A histidine at the end of a helix, its ring able both to pack and to hydrogen-bond, marks this site on the target, a Burkholderiaceae protein annotated as "protein required for attachment to host cells". Beside it lie a short loop and several strand residues. The binder is a 90-residue minibinder. All structures here are models, and each effect on binding is a computed judgment of the predicted interface, with nothing measured.

Target sequence: MVEVTWLVVADGGRARVFRMPGLTLDLQEVEVLVNDEYTGTVLTEKDREKFAKRVATYLDEGRLHQLYNRLRLAMESKFLGMVRSNLSEEARRMIFEQISEDLLPLSTQEIQARLRK

Starting binder: VNVSELDFDLLKNGTLRQTRRALRRFHEANPIDVAEMAYQVKLRIFKVVRADRAAGEKVTDKHPKRVARNQNIAFEEIARDAEAKARRNQ

Computed backbone of the complex, before any changes:
Amino acid sequence: MVEVTWLVVADGGRARVFRMPGLTLDLQEVEVLVNDEYTGTVLTEKDREKFAKRVATYLDEGRLHQLYNRLRLAMESKFLGMVRSNLSEEARRMIFEQISEDLLPLSTQEIQARLRK
Amino acid sequence: VNVSELDFDLLKNGTLRQTRRALRRFHEANPIDVAEMAYQVKLRIFKVVRADRAAGEKVTDKHPKRVARNQNIAFEEIARDAEAKARRNQ
Repeated sequence: MVEVTWLVVADGGRARVFRMPGLTLDLQEVEVLVNDEYTGTVLTEKDREKFAKRVATYLDEGRLHQLYNRLRLAMESKFLGMVRSNLSEEARRMIFEQISEDLLPLSTQEIQARLRK
Repeated sequence: VNVSELDFDLLKNGTLRQTRRALRRFHEANPIDVAEMAYQVKLRIFKVVRADRAAGEKVTDKHPKRVARNQNIAFEEIARDAEAKARRNQ
């Protein structure tokens, strides 16, 4: 398979999944996952852990469908650890970069610019 | 590119002939890169399978292998024809 990267930008409330084709940084949105408990109230740690597992399951299924062979994860370090711990070993091995920063406030174009550097 | 115009029930359950016709007709109307088309179809099937599972529908393994084979055959033919057409137009 030609190199296909998925970029995941997430926090405990939502995750934006992008495809990054080849050497270009033209992000194409694949999916937006929203935490079912994210209704404007404070999320508990259990809510965040449940969502992290849901994100990890999504990524494992995407791998099984051969939709990517490299992962780039951009999320705050505690949430990143939750997602990573719930990934299959096969999907974890596809992680080539971890950015311990919450990029959700950025637009798609701003994320592209940030990653170009 | 948006492949939502494709009948994914047909692509999931159709014969090779039906798959070939649907994908070729779509490509003729939308002459995008065949590899990109193939990716978008794979992605859409992934999303449909996930939606079916969320709705409680039973998903079996015997259809995914046949579906992938039929699609690969169709995409290889479309790519071959597109390459031949490009050479004639040079």

The starting binder meets the target with its third helix. Binder Phe46 lies against the histidine, His65, and its neighbours on the target, while binder Arg50 and Arg53 pair with Glu61 on the same target helix. Binder Glu36, Tyr39, Lys42, Leu43 and Lys47 face the target's strands and its Gln66–Leu67 loop. Each round is built on and compared with the parent, meaning the best design so far.

Round 1 makes Arg53Met, replacing a binder arginine that forms a salt bridge with target Glu61. After the change, predicted affinity is about the same, and the parent stays. The methionine only grazes Glu61. This bridge is probably dispensable because binder Arg50 also pairs with that carboxylate.

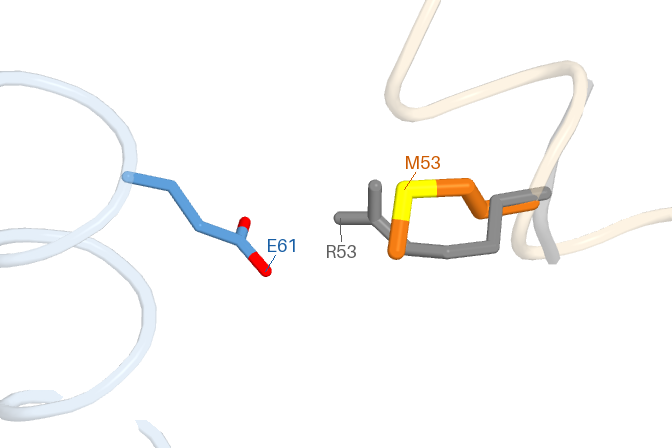
Arg53Met beside target Glu61, with the old side chain in gray, the new one in orange and the target's residues in blue. In every panel, a dashed line is a polar contact in that particular model; some don't hold up in repeat predictions, and the text doesn't count them.

Round 2 tries Phe46Thr, where the binder's ring rests on target Tyr58, Glu61, Gly62, His65 and Leu67. The change seems to hurt predicted binding badly and is dropped. The variant cannot be placed reliably on the target. A glycine leaves room on a helix surface, and threonine is probably too small to fill the space over Gly62.

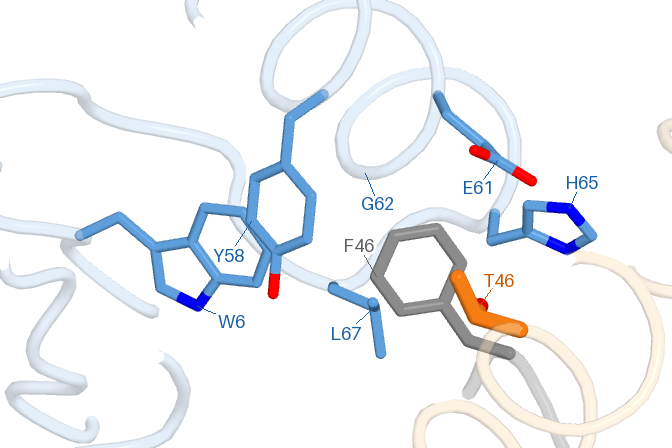
Phe46Thr among target Trp6, Tyr58, Glu61, Gly62, His65 and Leu67.

Round 3, Phe46Lys+Lys47Trp, replaces the same ring along with a binder lysine that hydrogen-bonds to the backbone of target Val30. With this pair, the binder is predicted to hold far less tightly, so neither change is kept. Again no dependable pose emerges. A charge in the largely nonpolar ring site is a plausible cause, though the tryptophan may contribute.

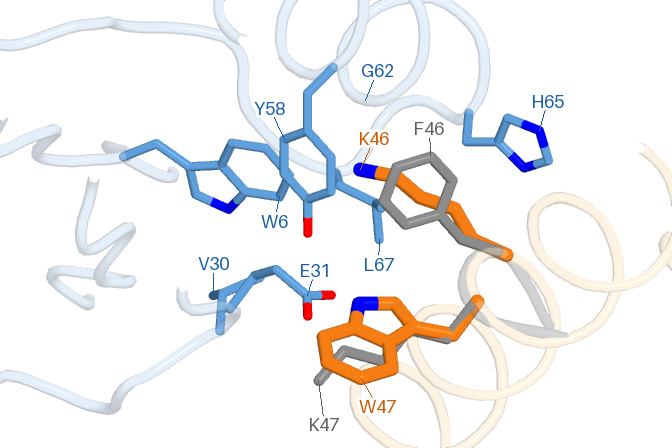
Phe46Lys+Lys47Trp laid onto the parent's pose, near target Val30, Tyr58, His65 and Leu67.

Round 4 is Tyr39Phe. The binder tyrosine lies against target Val4, Arg19 and Leu67 and hydrogen-bonds to Trp6 and the Leu67 backbone. Computationally, the variant binds comparably to the parent, which stays. Phenylalanine keeps the Arg19 and Leu67 packing without either hydrogen bond, while binder Lys42 moves from the backbone of target Gln66 to its side chain, joined by binder Asn72. The hydroxyl appears optional.

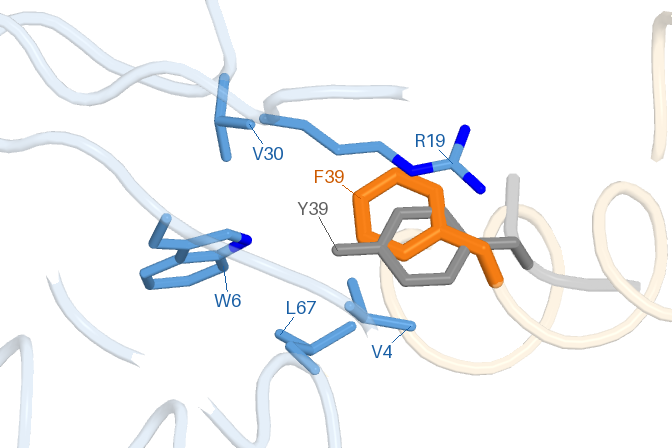
Tyr39Phe with target Val4, Trp6, Arg19 and Leu67.

Round 5 makes Phe46Trp, enlarging the binder ring that sits over target Gly62 and its neighbours. Modelled affinity afterwards is about level, and the change is not adopted. Tryptophan keeps the old packing partners, reaches target Trp6 and hydrogen-bonds to target His65, but binder Arg53 loses its salt bridge. The site seems content with either aromatic side chain.

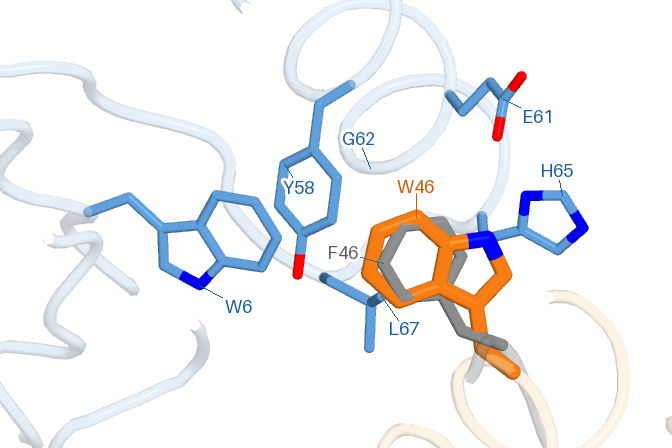
Phe46Trp among target Trp6, Tyr58, Gly62, His65 and Leu67.

Round 6, Tyr39Asp, puts a short acid in place of the binder ring that covers target Val4, Arg19 and Leu67. In the model this seems to hurt binding, and it is set aside. The aspartate bridges to Arg19, but binder Glu36 loses its own bridge there, and the packing on Val4 and Leu67 goes. The binder has probably just swapped one ion pair for another at the cost of a ring.

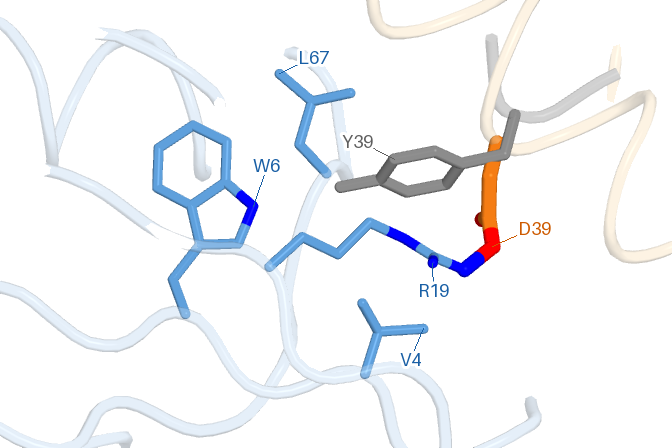
Tyr39Asp with target Val4, Trp6, Arg19 and Leu67.

Round 7, Tyr39Asp+Arg50His, repeats that change and also replaces the binder arginine that lies on target Tyr58 and pairs with Glu61. With both, the modelled binder appears to bind less tightly, and the parent stands. Binder Asp39 again takes target Arg19 from Glu36. The new histidine keeps the Tyr58 contact and hydrogen-bonds to Glu61, and binder Lys47 gains a bridge to target Glu31. Given round 6, the aspartate alone could explain the decline.

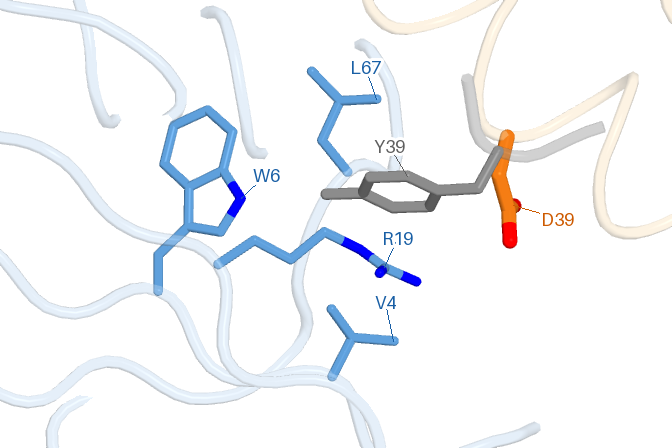
The Tyr39Asp change of this pair, with target Val4, Trp6, Arg19 and Leu67.

Round 8 tries Gln40Leu+Ile45Met. Binder Gln40 only brushes target Arg19, and Ile45 has no consistent partner on the target. Computationally, the variant compares favorably and becomes the parent. Neither new side chain touches the target consistently, so the contacts do not explain the gain, and neither change can be credited alone.

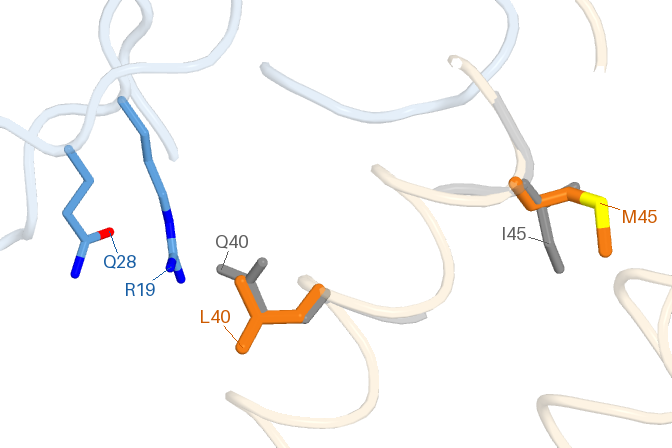
Gln40Leu+Ile45Met with target Arg19 and Gln28.

Round 9 makes Arg53Lys at the binder arginine paired with target Glu61. After the swap, expected affinity is essentially unchanged, and arginine stays. The lysine makes no lasting contact with the target, another sign that this bridge adds little.

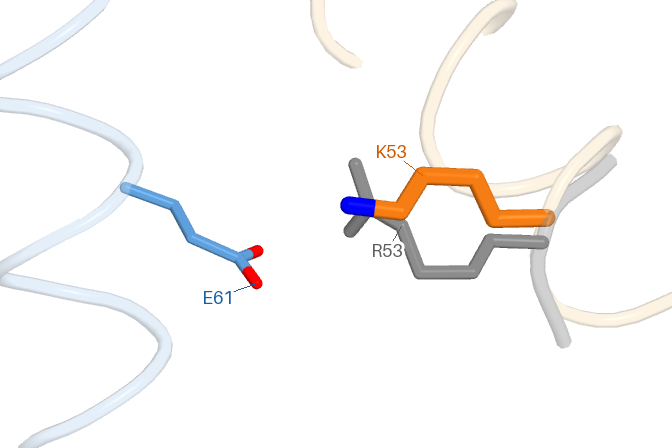
Arg53Lys near target Glu61.

Round 10, Glu36Asp, shortens the binder acid that pairs with target Arg19. This seems to hurt predicted binding and is not kept. Aspartate still makes the bridge, and binder Lys47 gains one with target Glu31, so the contacts offer no clear explanation. The shorter side chain may reach Arg19 with poorer geometry, or suit the helix less well.

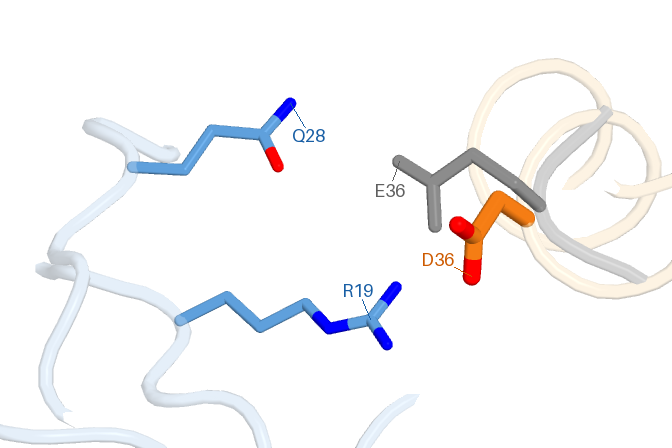
Glu36Asp with target Arg19 and Gln28.

Round 11 makes Ala68Val in the binder's fourth helix, where the alanine has no regular contact with the target. With valine, the binder is predicted to bind far more tightly, and this variant becomes the parent. The valine nestles against target His65 and Gln66. Binder Pro64 now meets His65, and binder Lys42 and Asn72 hydrogen-bond to Gln66. Binder Tyr39 and Lys42 give up their bonds to the loop backbone, and Lys42 leaves target Leu67. A little extra nonpolar bulk seems to bring the fourth helix into the interface.

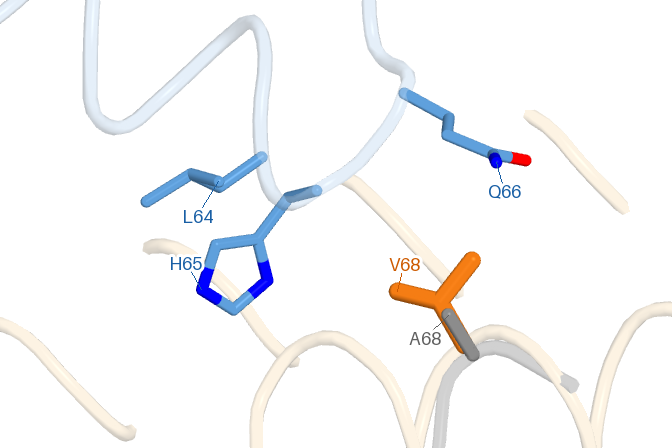
Ala68Val with target Leu64, His65 and Gln66, the old binder laid onto the new pose.

Round 12 is Met45Asn+Arg50Met. Binder Met45 grazes target His65, while Arg50 lies on target Tyr58 and bridges to Glu61. Computationally, the variant binds much less well than the parent and is dropped. The asparagine has no stable contact, and the new methionine touches Tyr58 and Glu61 without a charge pair. Binder Pro64 and Val68 come off His65, and binder Tyr39 and Lys42 return to their earlier loop contacts. Undoing much of the round 11 arrangement may explain the loss, and either change could be responsible.

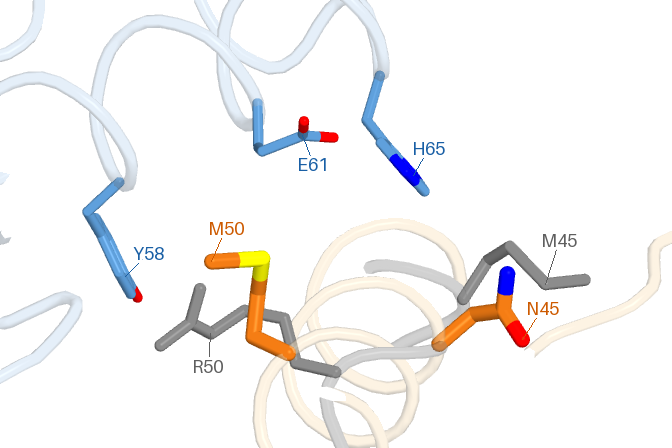
Met45Asn+Arg50Met with target Tyr58, Glu61 and His65.

Round 13, Lys42Leu, replaces the binder lysine that hydrogen-bonds to target Gln66. After this change, predicted affinity is lower, so lysine stays. Leucine only skims target His65, Gln66 and Leu67. It has no polar tip to offer the glutamine, and apparently packs too loosely to compensate.

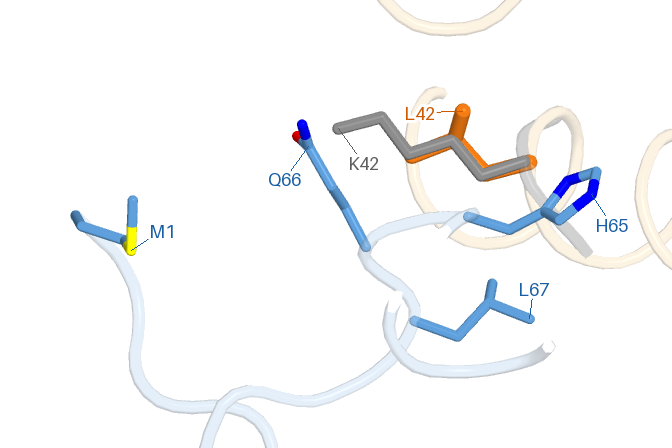
Lys42Leu beside target His65, Gln66 and Leu67.

Round 14 tries Ala29Glu+Arg53Lys. Ala29, in the binder's second helix, has no steady partner on the target, and Arg53 pairs with target Glu61. The changes seem not to matter for computed binding, and neither is carried forward. The glutamate finds no partner either, while the lysine this time keeps the bridge, leaving the interface much as it was.

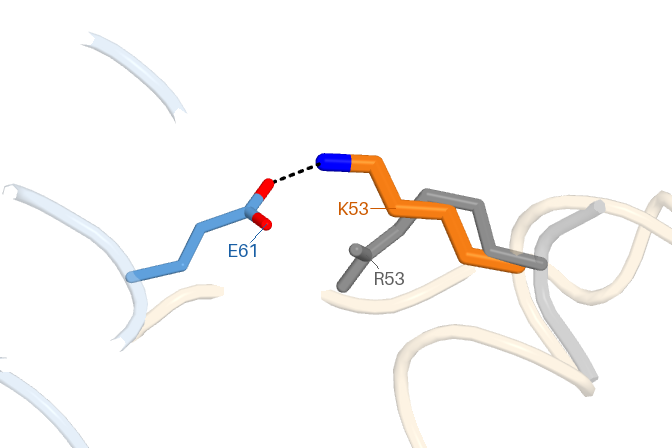
The Arg53Lys change of this pair, beside target Glu61.

Round 15 makes Pro64Ile, at a fourth-helix binder proline that rests on target His65. With isoleucine, the binder appears to bind more tightly in the model, and the change joins the parent. The new side chain covers target Leu64 as well as His65, and binder Lys65 also settles on that leucine. The gain could come from this packing or from removing proline, which constrains the backbone of a helix.

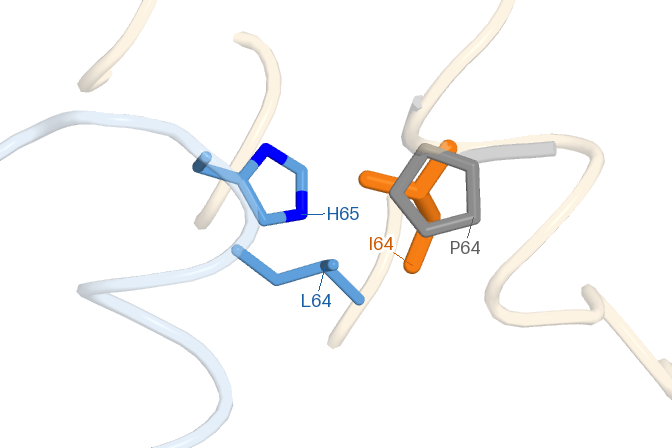
Pro64Ile with target Leu64 and His65.

Round 16 is Ala35Tyr, where the binder alanine just reaches target Val2. Computationally, the variant binds on a par with the parent, which stays. The tyrosine lies against Val2, but covering this loop residue near the start of the target chain seems to be worth little.

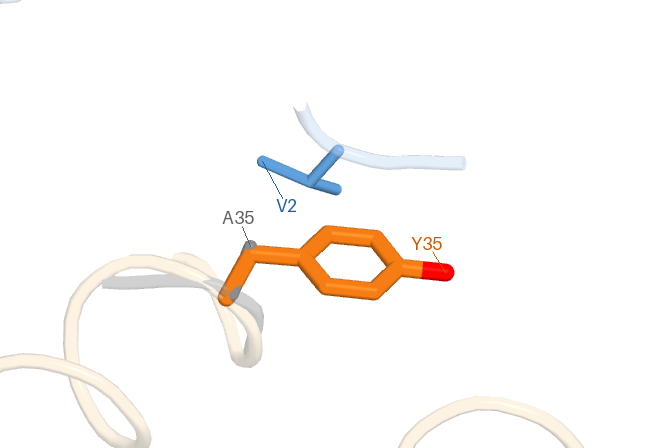
Ala35Tyr beside target Val2.

Round 17, Met45Tyr, replaces the binder methionine that lightly touches target His65. After the change, computed affinity is about the same, and methionine is retained. The tyrosine leans on His65 while binder Val68 loses its contact there, so one interaction probably just substitutes for another.

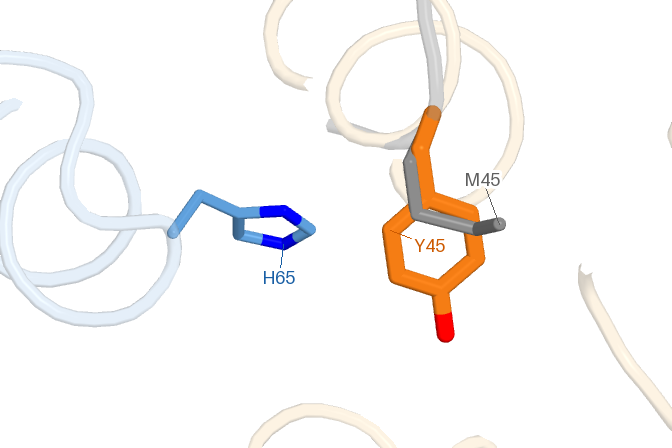
Met45Tyr beside target His65.

Round 18 makes Ile64Ser at the binder isoleucine lying across target Leu64 and His65. This seems to make little difference to predicted binding, and isoleucine stays. Serine gives up the leucine but touches His65 and hydrogen-bonds to it. That bond may offset the lost packing, or the round 15 gain may owe more to losing proline than to adding a nonpolar side chain.

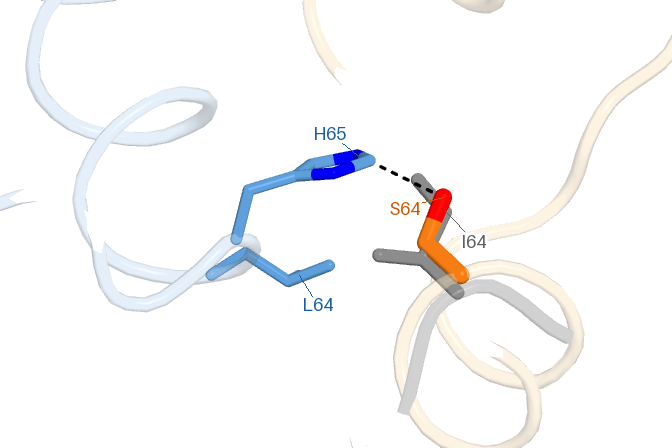
Ile64Ser with target Leu64 and His65.

Round 19 tries Arg53Lys on the current parent, where the binder arginine still pairs with target Glu61. With lysine, the binder is expected to bind about as tightly, and the parent is kept. The lysine preserves the salt bridge, as suits a like-for-like exchange of charge.

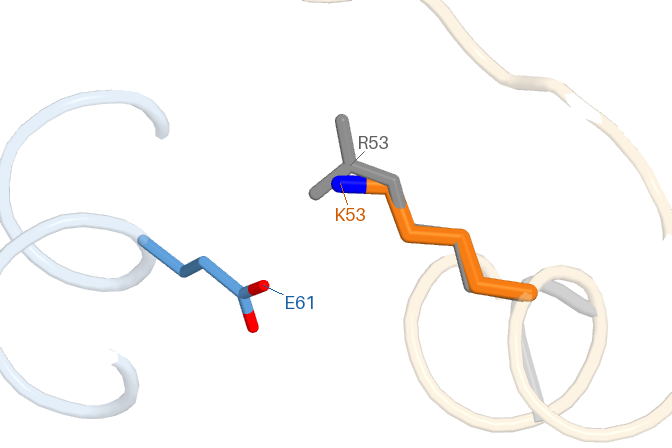
Arg53Lys next to target Glu61.

The best design of the series carries Gln40Leu+Ile45Met+Pro64Ile+Ala68Val. It ranks far above the start in predicted binding, and its interface is modelled with confidence. Both the third and fourth helices meet the target, with further packing from binder Val49 on target His65 and binder Asp61 on target Leu64.

Best design: VNVSELDFDLLKNGTLRQTRRALRRFHEANPIDVAEMAYLVKLRMFKVVRADRAAGEKVTDKHIKRVVRNQNIAFEEIARDAEAKARRNQ

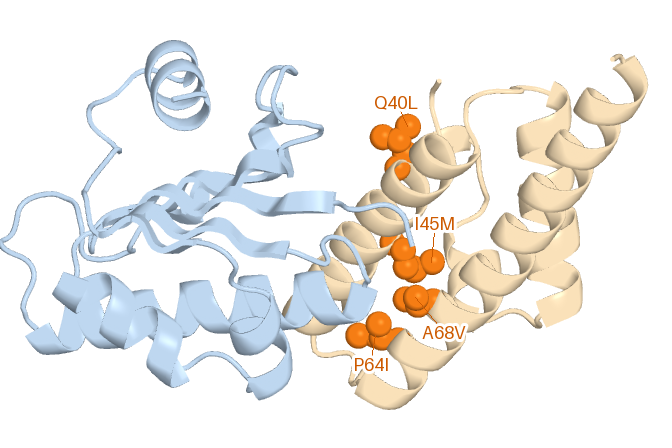
The whole final complex, with the target in pale blue, the binder in pale orange and the side chains that differ from the start as orange spheres.

Against this target, the predictions favor a binder with two aromatic anchors on one helix. Position 46 takes phenylalanine or tryptophan over target Gly62, between Tyr58, His65 and Leu67, and position 39 takes tyrosine or phenylalanine against target Arg19 and Leu67. Long polar side chains flank them: binder Glu36 for target Arg19, binder Lys42 for target Gln66, and binder Arg50 for target Tyr58 and Glu61, although Arg50 is never changed alone. On the binder's next helix, the predictions strongly favor valine over alanine at 68, against target His65 and Gln66, and prefer isoleucine to proline at 64, where serine does about as well. Binder Leu40 and Met45 are favored as a pair, for reasons the contacts leave open.

Binder positions 35 and 53 tolerate the replacements tried, and an added contact does not by itself improve predicted binding. The predictions argue against a small or charged residue at either aromatic anchor, a shorter acid at 36, leucine at 42, and the combination Met45Asn+Arg50Met.